The target is a bacterial DUF4160 domain-containing protein.

Target sequence: MPKISEFFGIRIFMYWNDHNPPHFHAEYNDLKALISIQDGVVIEGMLPNRQLKLVLAWCEIHKSELMENWLIAEQHGEIHKIKPLQ

Starting nanobody, numbered sequentially along the chain: QVQLVESGGGMVQPGGSLRLSCAASGFNLGLYATSWVRRAPGKGPEWVSTIKGIRATTSYADSVKGRFTISRDNAKNTLYLQMNSLKPEDTALYYCATGGGPDVSKLQHWGQGTQVTVSS

A model of the two together, with the target as the first chain:
């Protein structure tokens, strides 16, 4: 499972050939959530409110890169790392 | 603690209307995709509608398009389903849940449900 970013204790992953809609996985401690890239919302799971706001901000900043990684992942290509939220 | 509580169900004649409510606590409704699902007697769960995103993007099952409207009030942390032109086949236990449809197996944090009965 490729980790594509990490910031503030939050780890971001993207899987090859995953279900629509386009999404990524965010993990914080023992909590996990799937985030819709285009809609900027949780579609499965939960995160604590503070961490969720950070993930959604990061998602908005890097939306184009996340969508490109999703398309690469659909083709089983090499997913690229994305700059952490700073 | 995450909780969803449905209300507003009841008995109504065919052609009638009802508005269901789903009160959310323990999380911010506007940051999550949320759905209505129904379970008719003797049947499995059927996805009805989803609302998601800051733009409040909505989607509906074909069986309810044009008759049902999903909406939310972020200030009240409440999800709604306006049901118009009700038919006997709309009789079901209606649940709200977190997650997007139409795949009901991915929905989480289901409420207890509110009964809607459409009959003469």
């Amino acid at each position: 499972m490729p980790k594509i970013s990490e910031f503030f204790g939050i780890r971001i992953f993207m899987y090859w050939n995953d279900h629509n809609p386009p999404h990524f996985h965010a993990e914080y401690n023992d909590l996990k959530a799937l985030i819709s890239i285009q809609d900027g919302v949780v579609i499965e799971g939960m995160l604590p409110n503070r961490q969720l706001k950070l993930v959604l901000a990061w998602c908005e900043i890097h939306k184009s890169e996340l969508m490109e990684n999703w398309l690469i992942a659909e083709q089983h290509g090499e997913i690229h790392k994305i700059k952490p939220l700073q | 603690q995450v909780q969803l509580v449905e209300s507003g169900g009841g008995m109504v004649q065919p052609g009638g209307s009802l508005r269901l409510s789903c009160a959310a606590s323990g999380f911010n409704l506007g940051l999550y995709a949320t759905s209505w699902v129904r379970r008719a007697p003797g049947k499995g769960p059927e996805w009805v509608s989803t609302i998601k995103g800051i733009r409040a993007t909505t989607s509906y099952a074909d069986s309810v398009k044009g008759r049902f409207t999903i909406s939310r009030d972020n200030a009240k942390n409440t999800l709604y389903l306006q049901m118009n032109s009700l038919k006997p086949e709309d009789t079901a236990l209606y649940y709200c849940a977190t997650g997007g449809g139409p795949d009901v197996s991915k929905l989480q944090h289901w409420g207890q449900g509110t009964q809607v009965t459409v009959s003469s």

Every structure and binding outcome here comes from computation, not from experiment.

The first candidate makes the swap Y32M in the binder's CDR1, where Y32 rests against target V42, M46 and L52. Is this a gain or a loss for predicted binding?

Result: Seemingly a loss. The model cannot place this candidate on the target with confidence. A flexible methionine probably fills this hydrophobic patch less well than a broad aromatic ring. The starting design remains the parent, the best design so far.

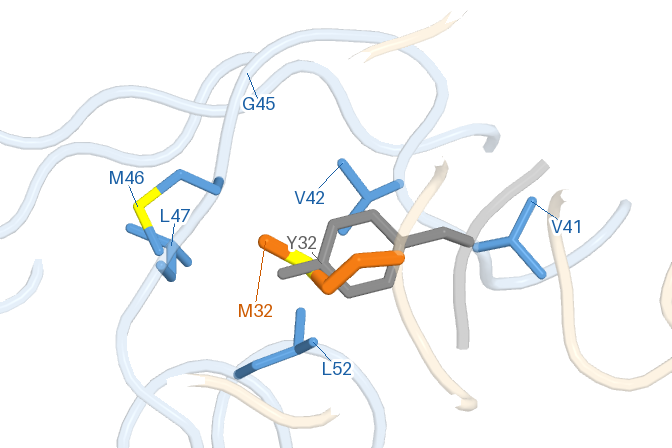
Y32M is shown near target V42, M46 and L52, with the old side chain gray, the new one orange and target residues blue. The close-ups each come from a single predicted structure, whose polar contacts are dashed; the description keeps to bonds found in a majority of the models.

Binder N28, also in CDR1, has no steady contact with the target. Does N28D leave predicted binding increased, decreased or unchanged?

Result: Increased. D28 just brushes target N49 and K53. So little contact explains little, though the new negative charge may be drawn to the lysine. N28D is carried forward.

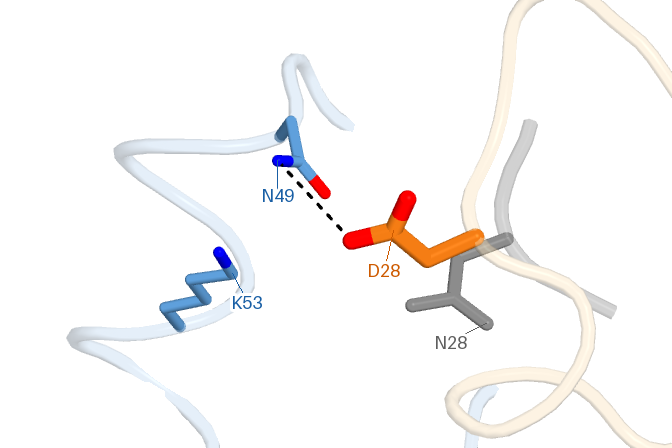
N28D is shown beside target N49 and K53.

In the binder's CDR3, K106 only grazes target E44. If we make K106R, do we lose predicted affinity?

Result: No, we gain it. R106 forms a salt bridge with target E44, and it both hydrogen-bonds to and lies against target H19. Arginine's flat, branched tip seems able to serve both partners where lysine's amine cannot. K106R joins N28D in the parent.

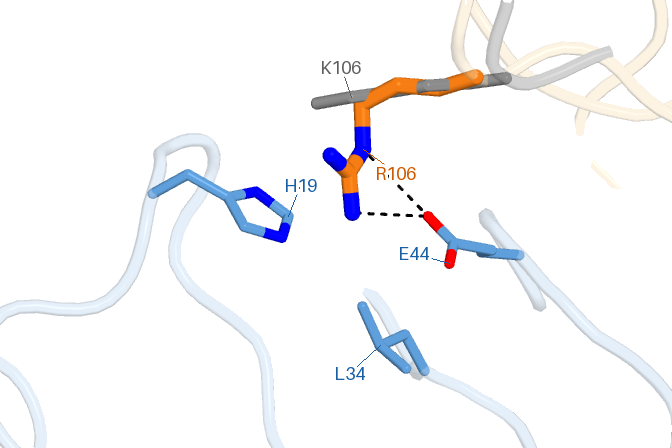
K106R is shown with target H19, L34 and E44.

The swap R106H replaces the binder arginine that now spans target H19 and E44. Is this candidate predicted to bind more strongly than the parent?

Result: No, far more weakly. H106 touches and hydrogen-bonds to target E44, but the salt bridge and the contacts with H19 are gone. Histidine is shorter and mostly uncharged, which probably accounts for both losses.

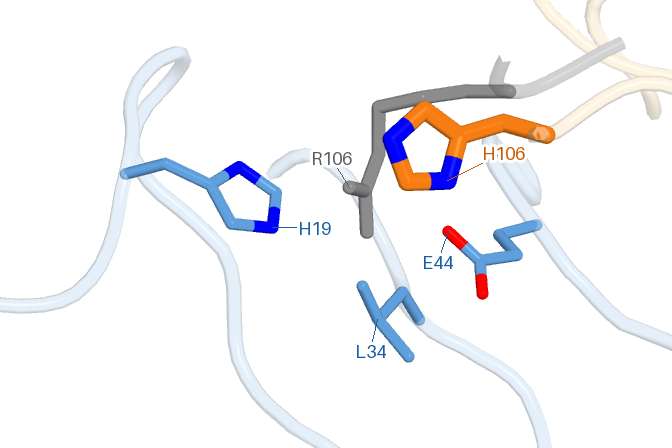
R106H is shown with target H19, L34 and E44.

Binder Q108, in CDR3, hydrogen-bonds to the backbone of target G45. Would you call Q108R a gain or a loss for modelled binding?

Result: Seemingly a loss. R108 gives up the backbone bond and finds no lasting contact in its place. Arginine may be too long to present a polar group at this spot, and the parent keeps Q108.

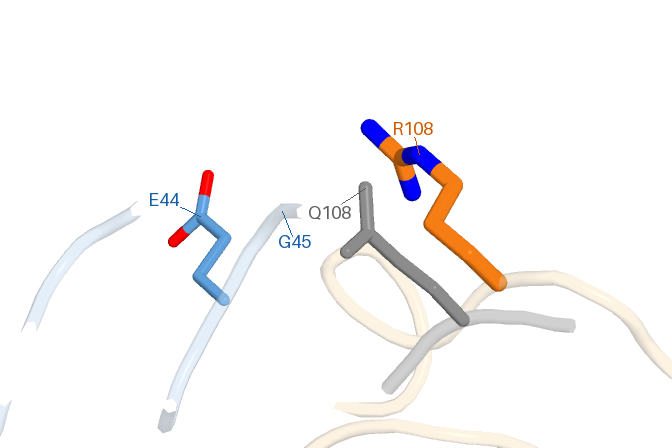
Q108R is shown near target E44 and G45.

F27, in the binder's CDR1, leans on target M46. Is the predicted effect of F27W increased, decreased or unchanged binding?

Result: Greatly decreased. No reliable bound arrangement emerges, so the new contacts are unknown. Binder V2 and Y32 also gather around target M46, and there may be no room among them for the larger indole ring.

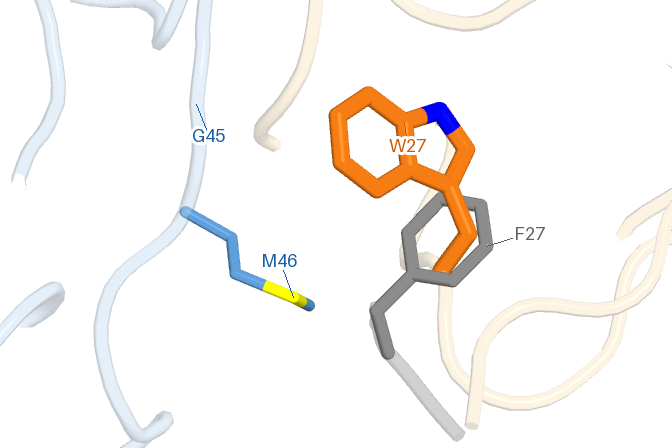
F27W is shown beside target G45 and M46.

R106V puts a small hydrophobic side chain in place of the CDR3 arginine that holds target H19 and E44. Should we expect to lose affinity?

Result: Yes, predicted affinity falls. V106 rests against target E44 but has no salt bridge and does not reach H19, the likely cost. The interface also shifts elsewhere: binder G100 gains a backbone hydrogen bond with target I43, while binder L31 leaves target K53 and binder Q108 loses its bond to target G45.

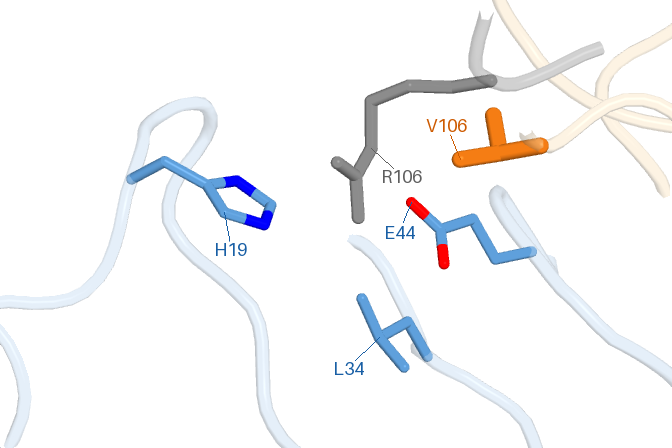
R106V is shown with target H19, L34 and E44.

In the current parent, binder Y32 sits against target V42, M46 and L52 and also hydrogen-bonds to the backbone of L47. Is the Y32D candidate a stronger predicted binder?

Result: No, much weaker. The model finds no convincing way to dock it. Aspartate removes the ring and brings a charge to a hydrophobic patch, where shedding its water is probably costly.

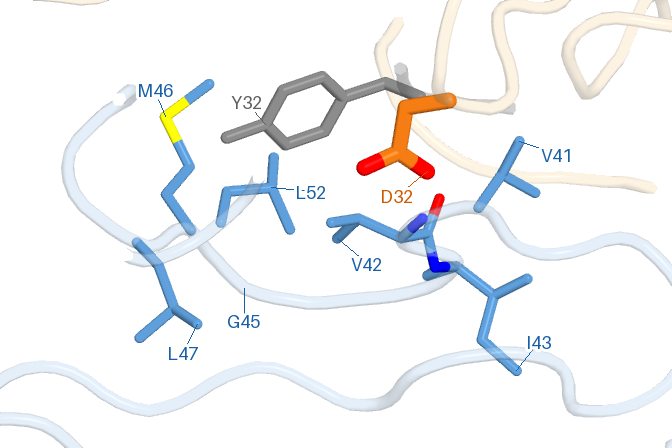
Y32D, laid onto the parent's pose, is shown among target V42, M46, L47 and L52.

Q108D shortens the CDR3 side chain that bonds to the backbone of target G45 and makes it acidic. In your view, is that a gain or a loss for predicted binding?

Result: Seemingly neither; a wash. D108 also hydrogen-bonds to the backbone of target G45. Set beside Q108R, this suggests that keeping the bond matters more than keeping glutamine itself. The parent retains Q108.

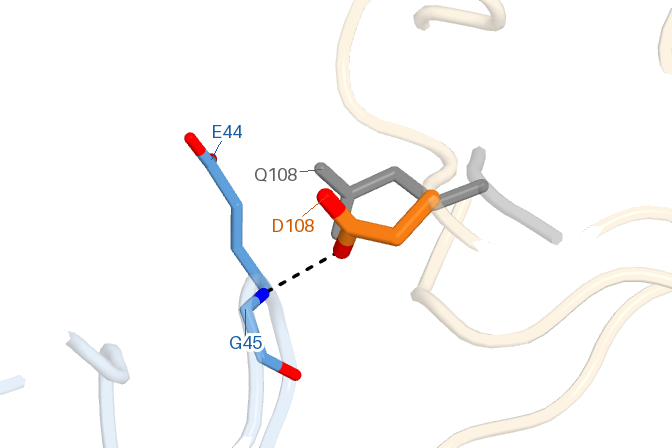
Q108D is shown near target E44 and G45.

Binder G100, in CDR3, makes only glancing contact with target I43. With G100P, is computed binding increased, decreased or unchanged?

Result: Increased. P100 settles against target I43. The proline ring offers a nonpolar surface that glycine lacks, and it may also stiffen the loop in a useful shape. The parent becomes N28D/G100P/K106R.

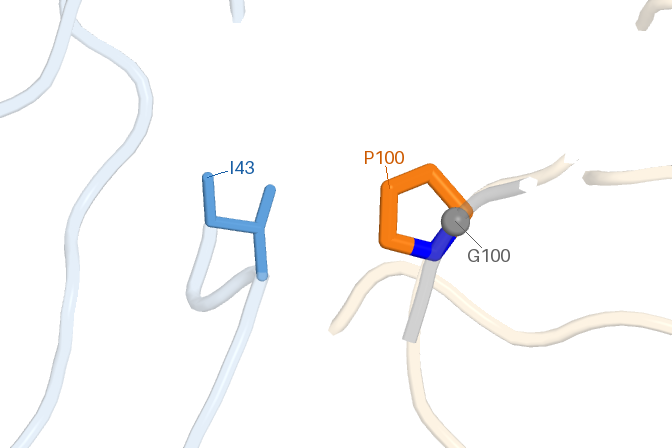
G100P is shown beside target I43.

The backbone of binder A33, in CDR1, hydrogen-bonds to the backbone of target V42. If we make A33G, does modelled affinity drop?

Result: Yes, it falls sharply. G33 keeps the same bond, so the contacts do not explain the loss. Glycine may loosen this stretch of backbone, or the missing methyl group may leave a small cavity.

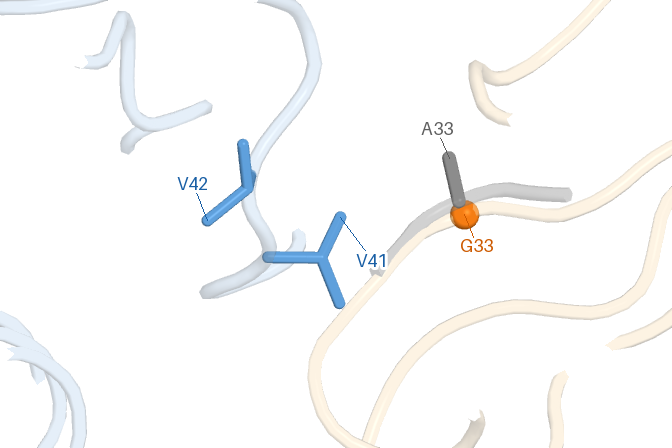
A33G is shown with target V41 and V42.

In the binder's CDR2, K52 lies against target D39 and forms a salt bridge with it. Is the K52R candidate expected to bind more strongly than the parent?

Result: No, more weakly. R52 preserves both the packing and the salt bridge, leaving no clear cause in the contacts. The bulkier tip may simply fit less comfortably. K52 stays.

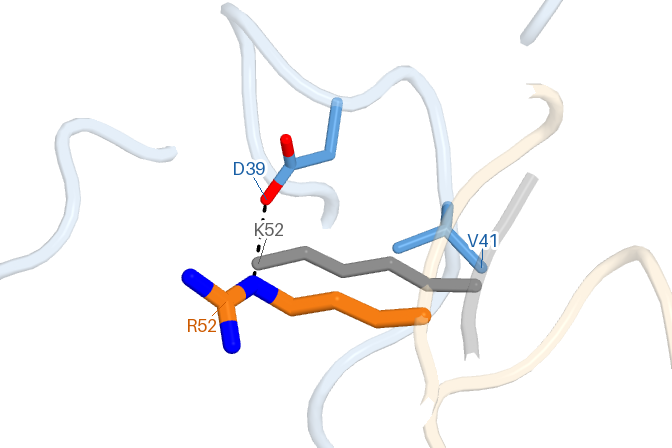
K52R is shown near target D39 and V41.

Binder G99, in CDR3, lightly touches target I43. Would you judge G99K a gain or a loss for predicted binding?

Result: Seemingly a large loss. K99 finds no stable partner on the target, and binder R106 no longer packs against target H19. A long, charged side chain here probably disturbs the shape of the loop.

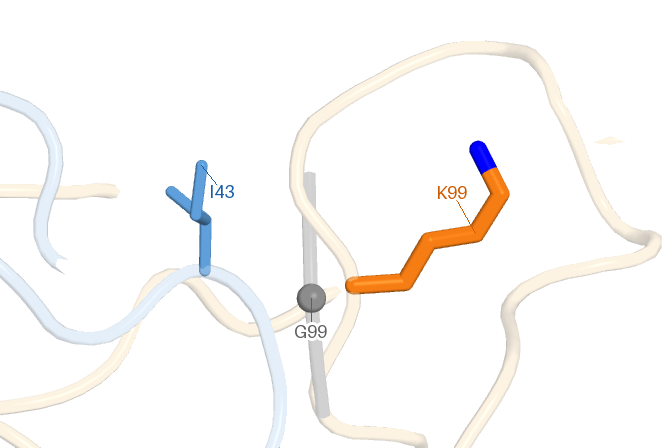
G99K is shown beside target I43.

I54, in the binder's CDR2, makes no consistent contact with the target. How would you classify predicted binding after I54P: increased, decreased or unchanged?

Result: Essentially unchanged. P54 merely skims target G40. The position appears to lie at the rim of the interface, where neither side chain contributes much, and the swap is not carried forward.

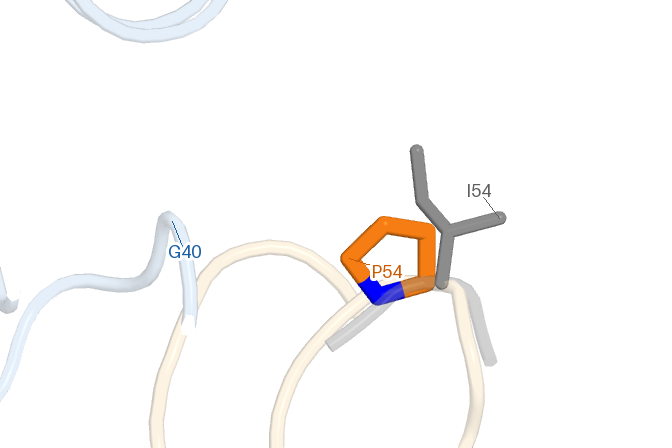
I54P is shown near target G40.

G99Y places an aromatic ring at the CDR3 glycine that brushes target I43. Do we lose predicted affinity?

Result: Yes, a great deal. Y99 gains no steady hold on the target, and binder Y32 loses its hydrogen bond to the backbone of target L47. Since lysine and tyrosine both fare badly, the position probably needs glycine's small size or its backbone freedom.

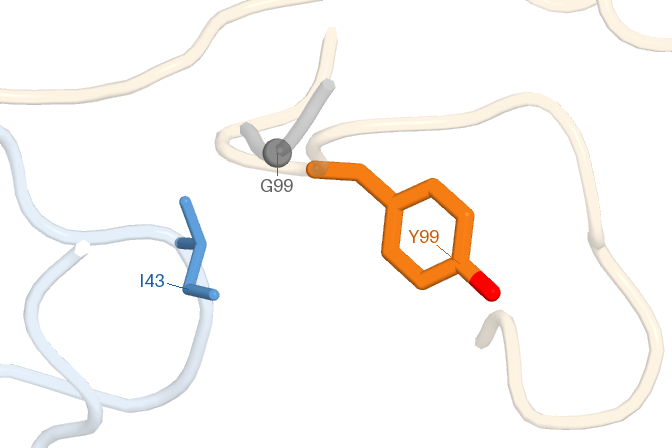
G99Y is shown beside target I43.

R106H is now made in the parent carrying P100, where binder R106 still engages target H19 and E44. Is this candidate a stronger binder in the model?

Result: No, weaker. H106 makes only a hydrogen bond to target E44. The setback is smaller than in the earlier parent, but the likely cause is the same: no salt bridge and no contact with target H19.

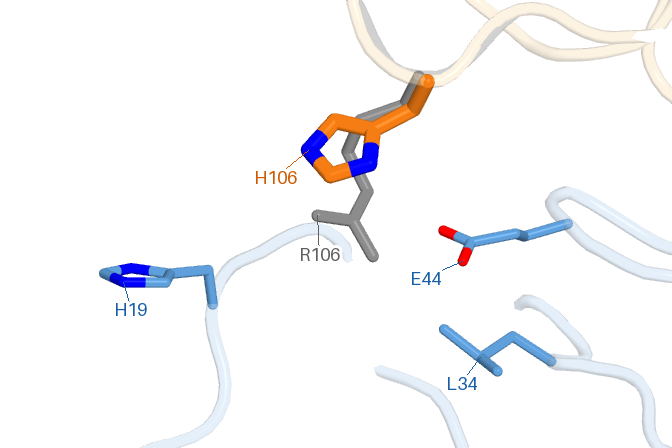
R106H is shown with target H19, L34 and E44.

Binder D28, in CDR1, hydrogen-bonds to target N49 in the current parent. Is D28T a gain or a loss for computed binding?

Result: Seemingly neither. T28 keeps a hydrogen bond to target N49. A short polar side chain thus appears sufficient in this parent, which argues against charge alone as the reason for the N28D gain. D28 is retained.

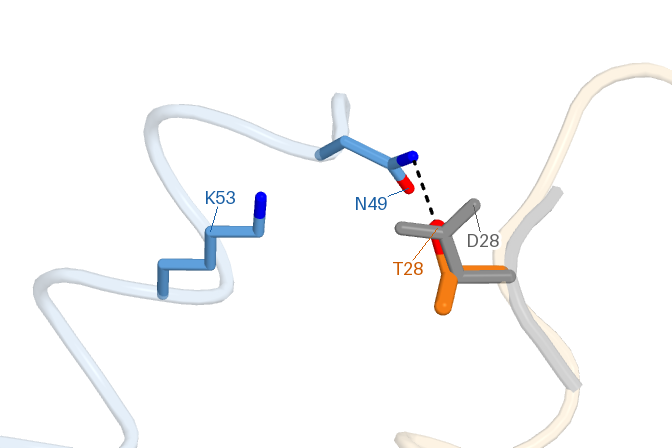
D28T is shown beside target N49 and K53.

Y32I puts a branched aliphatic residue in place of the CDR1 tyrosine that covers target V42, M46 and L52 and bonds to the L47 backbone. Is predicted binding increased, decreased or unchanged?

Result: Strongly decreased. I32 still meets target V42 and M46 but loses L52 and the bond to L47. Together with Y32M and Y32D, this suggests that hydrophobicity is not enough, and that the site favors tyrosine's combination of ring, reach and hydroxyl.

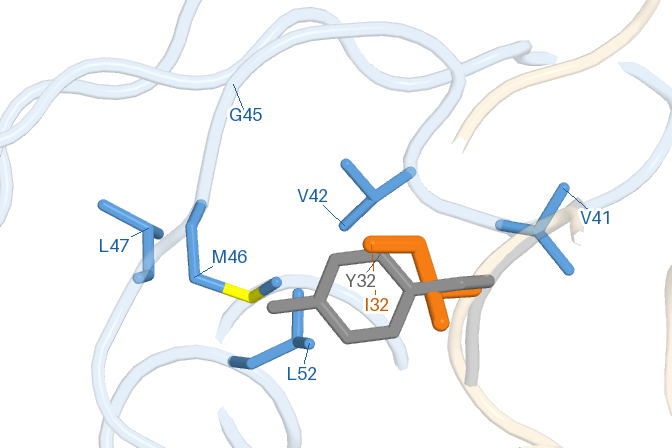
Y32I is shown among target V42, M46, L47 and L52.

The best design overall is N28D/G100P/K106R. It is predicted to bind far better than the start, and its modelled interface is moderately confident.

Final sequence: QVQLVESGGGMVQPGGSLRLSCAASGFDLGLYATSWVRRAPGKGPEWVSTIKGIRATTSYADSVKGRFTISRDNAKNTLYLQMNSLKPEDTALYYCATGPGPDVSRLQHWGQGTQVTVSS

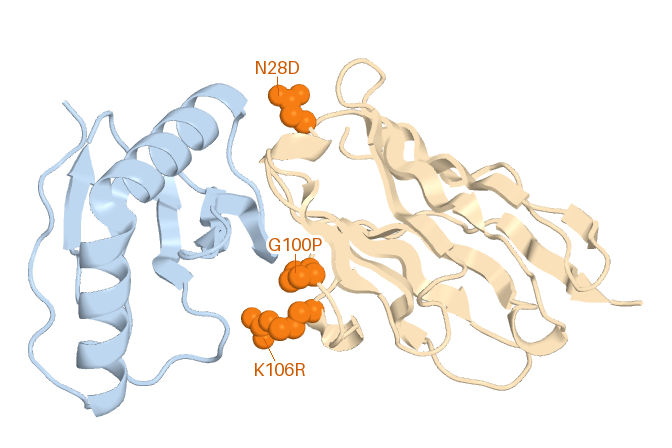
The whole final complex is shown with the target pale blue, the binder pale orange and the N28D/G100P/K106R side chains as orange spheres.

The predictions favor a binder whose CDR1 covers the target's hydrophobic patch. Binder L31 and A33 pair with the backbone of target V42, and L31 also lies against target L52, K53 and L56. Binder Y32 spans target V42, M46 and L52 while bonding to the L47 backbone, and binder F27 and framework V2 close around M46.

Around that core, the favored binder residues are proline at 100 against target I43, arginine at 106 for target H19 and E44, and lysine at 52 for target D39. Hydrogen-bonding positions allow more choice: aspartate or threonine at 28 for target N49, and glutamine or aspartate at 108 for target G45. Binder position 54 accepts isoleucine or proline.

The predictions disfavor replacing binder Y32, enlarging F27 or G99, trimming A33 to glycine, or shortening R106. They also disfavor arginine at 52 or 108, so its benefit at 106 appears to depend on the particular partners within reach there.